Student: The target is the molybdopterin synthase sulfur carrier subunit from Bacillota: MAHIKYYGNMRELTGKNEEDFEALTLSGLIDIIGNKYGKAAKKAAKSSLIVADSEKVLAIRKVKLQSSSEVGFFPMCCGG

The starting nanobody is: QVQLVESGGGSVQAGGSLRLSCAASGTTSRIFSYGWFRQAPGKEREGVAALIRAIGRTYYADSVKGRFTVSLDNAKNTVYLQMNSLKPEDTALYYCAANRFIPFGLLDPDSYDYWGQGTQVTVSA

Predicted structure:
């Protein structure tokens, strides 16, 4: 299962700091988040800074996940 | 394997500034975040600042916000801690640290795998 960590507004929208999902792609993972937590959570996930397996995600559609993958969702706003 | 070497420590009067450097070597492309930690005599090691390598996001302890700035020079694999408006309570041995996975707490020393030997910072009244 891919391991997901939430930061900022994603913690508020999911009520969780972290969780695991079965997903083969980042797009699929975001769909699962939307199905579980609603449209606002899906929109927030899509607009987040996303790090997958230690690399910044530039295009959600191009990201594949493995059972060992880690995905972090970070707010776009950089509090200073 | 990652190795970390700190430098830039020293003695300064209150209100002064210092810039710490941490040279990283080895498999640095696998590092998730860098952290600066400090330990004063008789106290537990505490997180000071952290930086996520891939996105440049920074985090600070409340006690140093607005005074300290962490930064990364990717070309040199060197992490800096700019310390301004130093106070005597900032006196400590400062450590650079790195980890390879997304931690729950970016300022939690238990989340970090690799550590430098530390550099002493002394702030006199």

Tutor: Every structure and binding effect here is a computer prediction, not a measurement.

Student: Suppose the nanobody, numbered sequentially, carried F32Y in CDR1 and I55D in CDR2. Would it be a poorer binder?

Tutor: Yes, it is predicted to be poorer. Both edits make a hydrophobic side chain more polar, but neither the start nor the mutant has a reliable pose, so contacts can't explain the result. We keep the start.

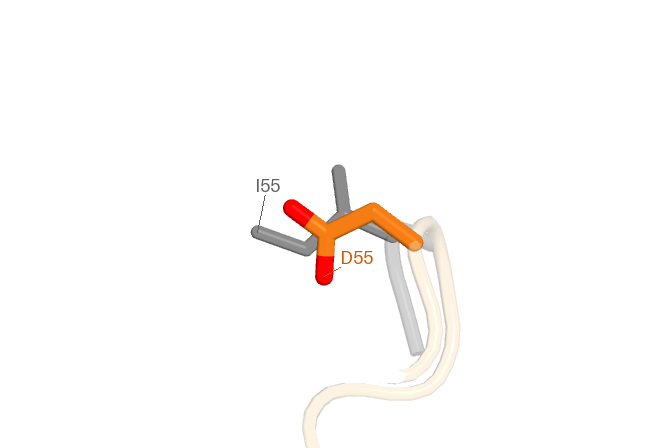
I55D, with the old binder laid onto the new pose and no target residue near enough to draw; close-ups show old side chains gray, new ones orange and target residues blue. In every panel, a dashed line is a polar contact in that particular model; the text goes by what most predictions agree on, which may be fewer bonds.

Student: Is binding better after F101N and F104I in CDR3, or not?

Tutor: Predicted to be better, yes, and a credible pose emerges. N101 hydrogen-bonds to the target's E70. I104 rests against the target's K5, N17 and E18, while its backbone hydrogen-bonds to Y7 and R11. We can't divide the credit between the edits, and both enter the best design so far.

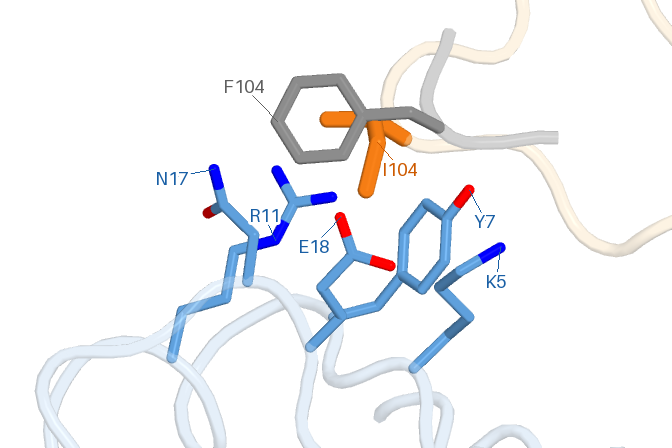
F104I with target residues K5, Y7, R11, N17 and E18.

Student: Could you tell me whether I102G makes that design a weaker binder?

Tutor: Much weaker, by prediction. I102 in CDR3 lies against the target's K5, E70 and V71, with backbone hydrogen bonds to K5 and E70. The mutant has no dependable pose. Glycine could make the same bonds, but it removes the packing and probably loosens the loop.

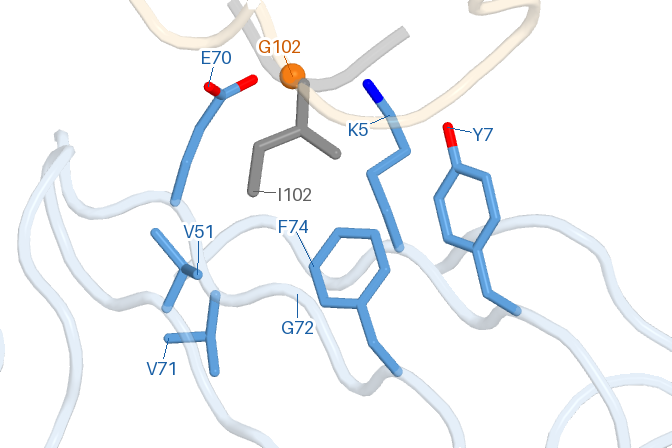
I102G laid onto the earlier pose, with target residues including K5, E70 and V71.

Student: How do I102F and L106I together affect the favourability of binding?

Tutor: The computed favourability drops sharply, and the pose becomes uncertain. I102 was well seated on the target's strands, while L106, also in CDR3, only grazed the target's Y7. Either the bulky ring or the branching nearer the backbone could be responsible.

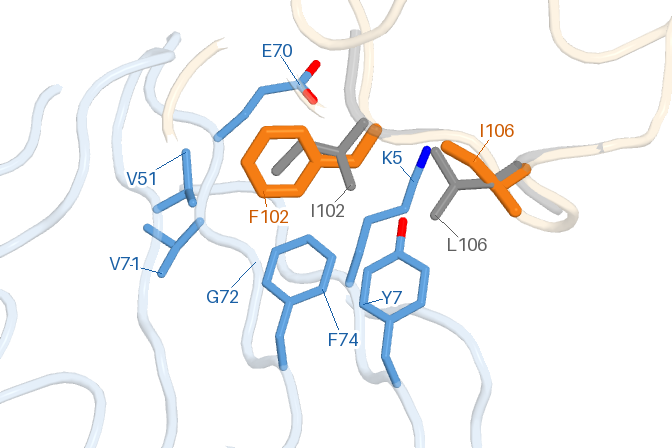
I102F and L106I with target residues including K5, Y7, E70 and V71.

Student: Suppose P103Q were present. Would binding suffer?

Tutor: Yes, it is expected to. The backbone of P103 in CDR3 hydrogen-bonds to the target's Y7, and with glutamine no pose can be trusted. Proline's rigidity may hold this stretch in shape for its backbone bonds.

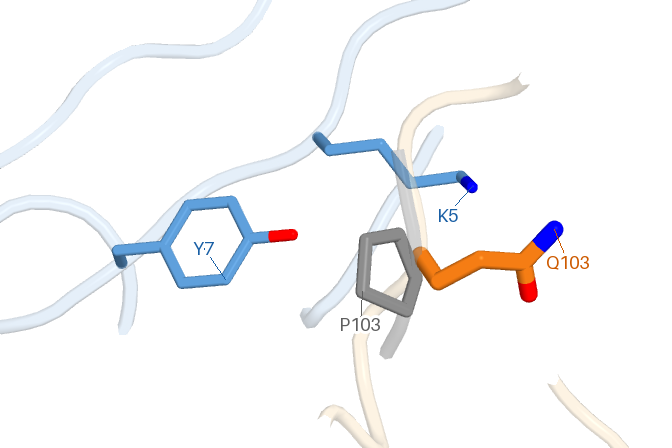
P103Q with target residues K5 and Y7.

Student: Does I55K improve binding, or not?

Tutor: No, the prediction is far worse. I55 nestles against the target's V51, K56 and F74, and the mutant lacks a convincing pose. Lysine would put a charge on a largely hydrophobic patch, next to another lysine, which is probably costly.

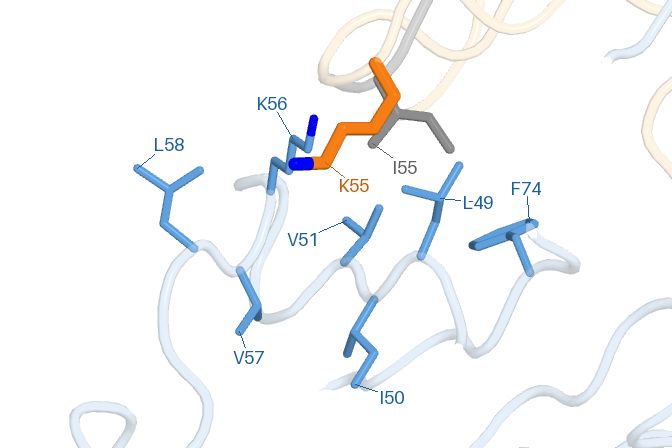
I55K laid onto the earlier pose, with target residues including L49, V51, K56 and F74.

Student: I wonder whether I52T weakens binding.

Tutor: In the model it does, greatly. I52 in CDR2 leans on the target's F74, and threonine leaves no reliable pose. A smaller, more polar side chain presumably covers that aromatic ring less well.

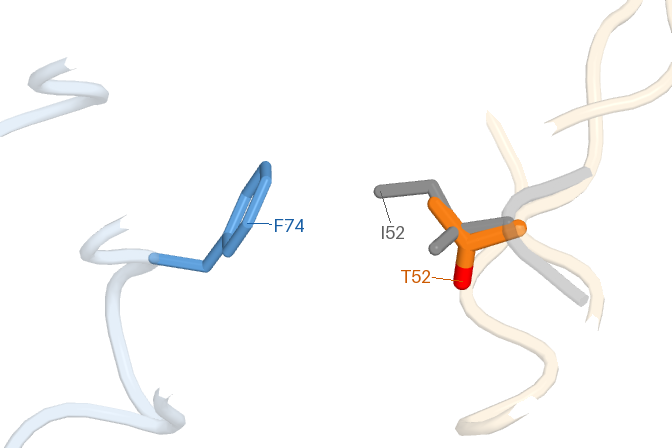
I52T laid onto the earlier pose, with target residue F74.

Student: What does R100D do to the favourability of binding?

Tutor: It falls steeply in the prediction, and the pose is no longer clear. R100 in CDR3 only brushes the target's S54 and E70, so direct contacts explain little. Aspartate might be repelled by E70, or might disturb the loop.

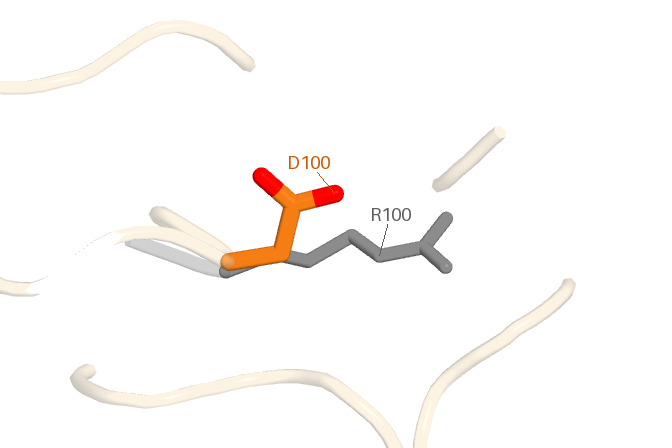
R100D, with no target residue near enough to draw.

Student: With L106M, would the nanobody be a poorer binder?

Tutor: No, it is predicted to be a better one. Leucine hardly reached the target's Y7, whereas methionine settles against it. The longer, flexible side chain seems suited to meeting that ring. L106M joins the best design so far.

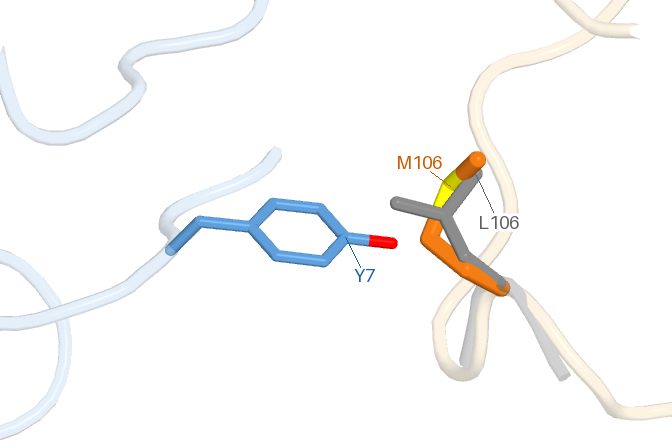
L106M with target residue Y7.

Student: Is binding better after R57L, or not?

Tutor: Far better, the prediction says. R57 in CDR2 hydrogen-bonded to the backbone of the target's P75. Leucine gives that up and packs against the target's F74 instead. Burying more of this hydrophobic surface appears to be worth more than the polar contact. We carry R57L forward.

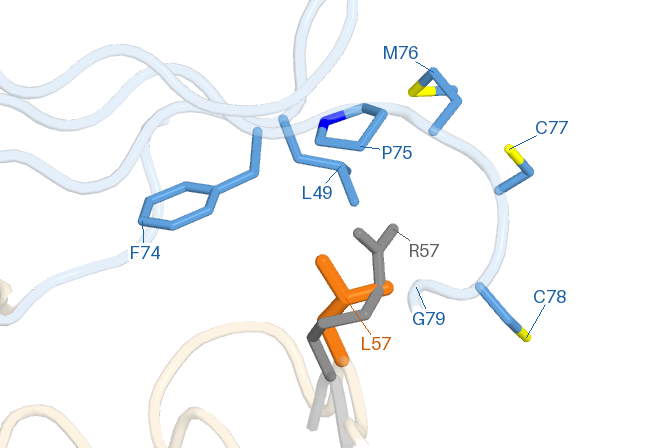
R57L with target residues including L49, F74, P75 and C78.

Student: Might I31V make it a weaker binder?

Tutor: It is modelled as about equivalent. Neither side chain at this CDR1 position keeps in contact with the target, so losing a methyl group plausibly matters little. I31 stays.

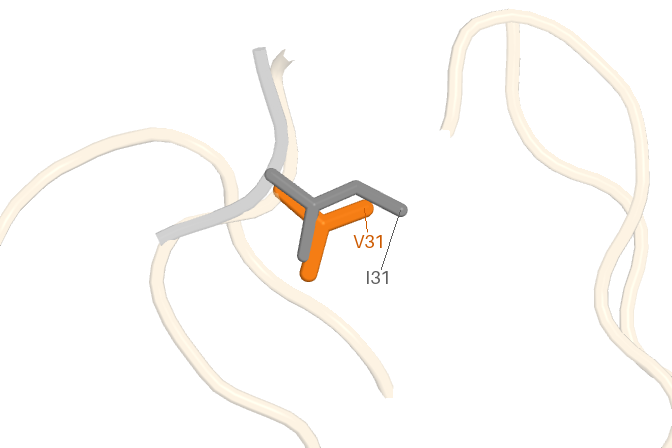
I31V, with no target residue near enough to draw.

Student: How is the favourability of binding affected by R53Y?

Tutor: It is predicted to go down a long way. R53 in CDR2 forms a salt bridge with the target's E55 and a hydrogen bond to the backbone of S54. Tyrosine, lacking the charge, makes no lasting contact, and the binder's neighbouring A54 also loses its hold on the target's K56.

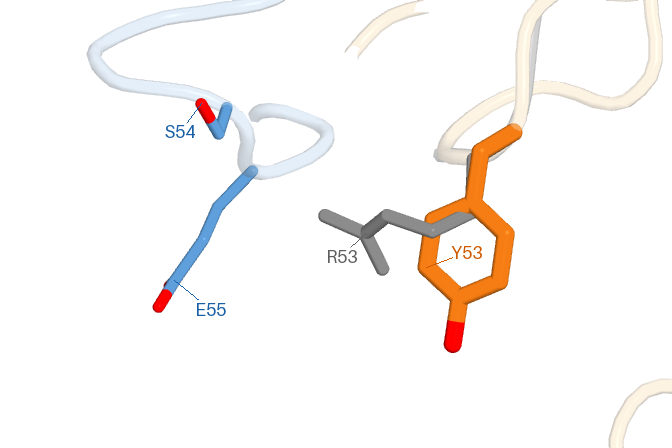
R53Y with target residues S54 and E55.

Student: Suppose we had A54M. Would binding be poorer?

Tutor: Yes, much poorer in the prediction. A54 sits against E55 and K56 in a target loop, and the mutant has no trustworthy pose. There is probably too little room for methionine.

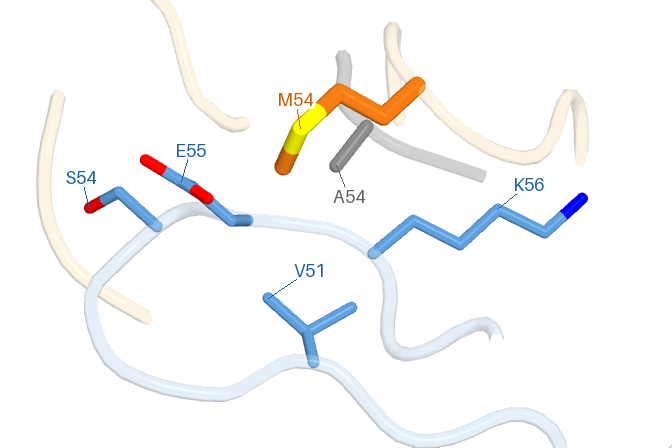
A54M with target residues V51, S54, E55 and K56.

Student: Is binding improved by I104F, or not?

Tutor: No, it is computed to be far worse. The restored phenylalanine keeps the backbone bonds to the target's Y7 and R11 and still touches E18, but loses isoleucine's packing on K5 and N17. That suggests side-chain shape matters here, and that F104I contributed to the earlier paired gain.

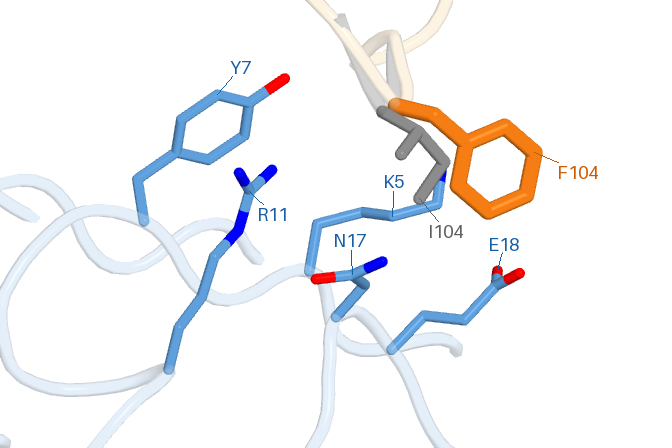
I104F with target residues K5, Y7, R11, N17 and E18.

Student: Can you tell me if I55P weakens binding?

Tutor: Yes, severely, as modelled. In the best design so far, I55 touches the target's L49 as well as V51, K56 and F74. With proline the pose is unresolved. Proline is nonpolar but short, and it constrains the backbone, so avoiding charge is apparently not enough here.

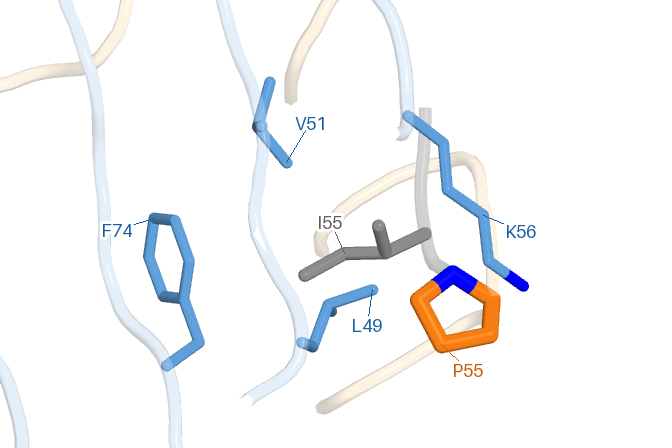
I55P with target residues L49, V51, K56 and F74.

Student: How does binding respond to I102F combined with G105N?

Tutor: Its predicted favourability falls sharply. F102 keeps contact with the target's K5 and V71 and adds Y7, V51, G72 and F74, but loses E70, backbone bond included. G105 in CDR3 skimmed the target's Y7, while N105 has no stable contact.

Elsewhere, the binder's F32 shifts from the target's F74 to S54, R53 loses its salt bridge with E55, and A54 comes off K56. The larger ring may displace its neighbours, but I102F never appears alone, so it can't take all the blame.

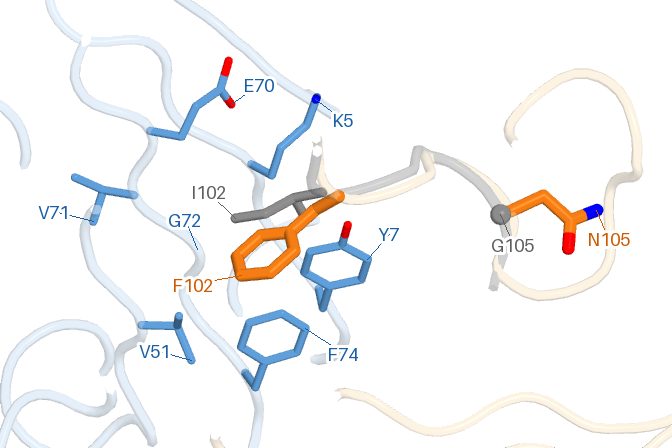
I102F and G105N with target residues including K5, Y7, V51, E70 and F74.

Student: Would S33A make a poorer binder?

Tutor: No, a better one is predicted. Neither serine nor alanine at this CDR1 position touches the target consistently, so the contacts offer no explanation. Alanine might help the nanobody's own packing. S33A goes into the best design so far.

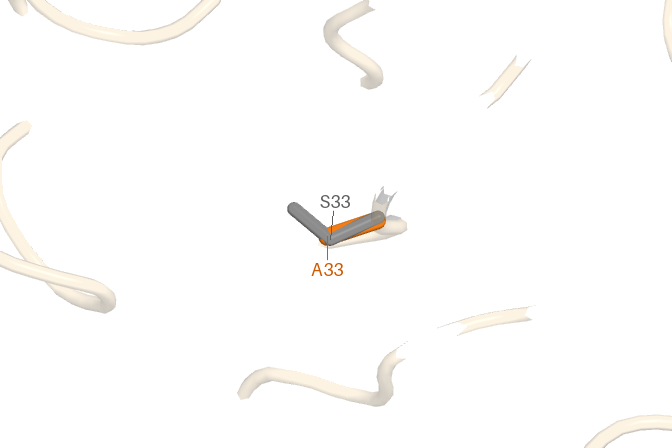
S33A, with no target residue near enough to draw.

Student: Is binding better with Y59D, or not?

Tutor: No, it is expected to be far worse. Y59 in CDR2 lies against the target's Y7 and its terminal G79 and G80, whereas aspartate holds no steady contact. A short, charged side chain seems unable to replace the ring's broad surface.

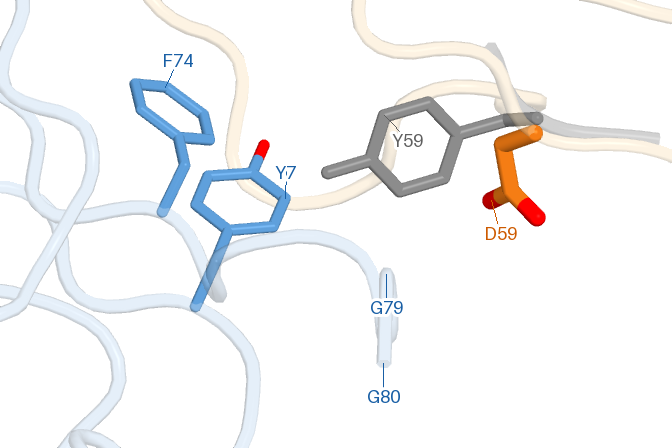
Y59D with target residues Y7, F74, G79 and G80.

Student: I wonder whether Y59W gives a weaker binder.

Tutor: Yes, weaker by prediction, though the drop is smaller than with aspartate. Tryptophan keeps the target's Y7 and gains F74, but loses G79 and G80. Tyrosine's fit against that tail seems more valuable, so Y59 stays.

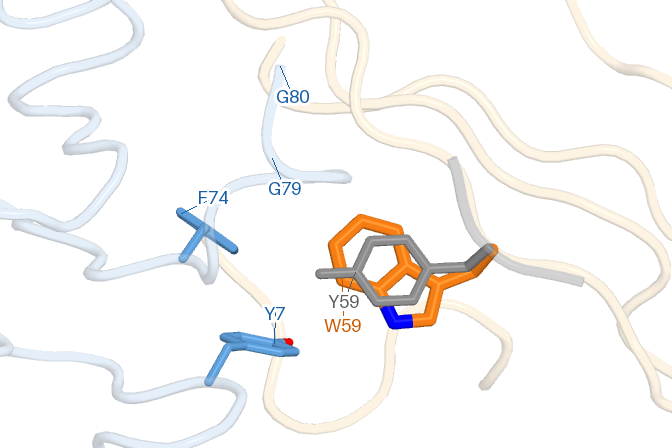
Y59W with target residues Y7, F74, G79 and G80.

Student: Which design is best overall?

Tutor: The one carrying S33A, R57L, F101N, F104I and L106M. It is predicted to bind far better than the start, with a confidently modelled interface: QVQLVESGGGSVQAGGSLRLSCAASGTTSRIFAYGWFRQAPGKEREGVAALIRAIGLTYYADSVKGRFTVSLDNAKNTVYLQMNSLKPEDTALYYCAANRNIPIGMLDPDSYDYWGQGTQVTVSA

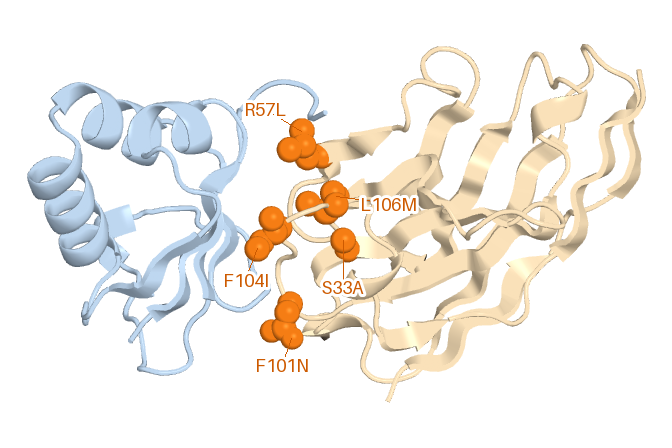
The final complex, with the target pale blue, the binder pale orange and side chains that differ from the start as orange spheres.

Student: So what does this target want from a binder?

Tutor: The predictions favour hydrophobic cover around the target's F74, supplied by the binder's F32, I52, I55 and L57, with I55 also reaching L49 and V51. Beside that patch, they favour a positive R53 for the target's E55 and a small residue at binder position 54. The target's tail meets the binder's Y59 and forms a backbone hydrogen bond from G79 to the binder's T58.

In CDR3, they favour I102, P103 and I104, whose backbones bond to the target's K5, Y7, R11 and E70, along with a flexible M106 against Y7. Alanine at binder position 33 is preferred too, for reasons the contacts don't show.

They disfavour charge or proline at binder position 55, threonine at 52, aspartate at 59 or 100, loss of the arginine at 53, and more flexible residues at 102 or 103. Extra bulk at 54, 59 or 104 also fares poorly, so added hydrophobic surface is predicted to help only where it fits without costing existing packing.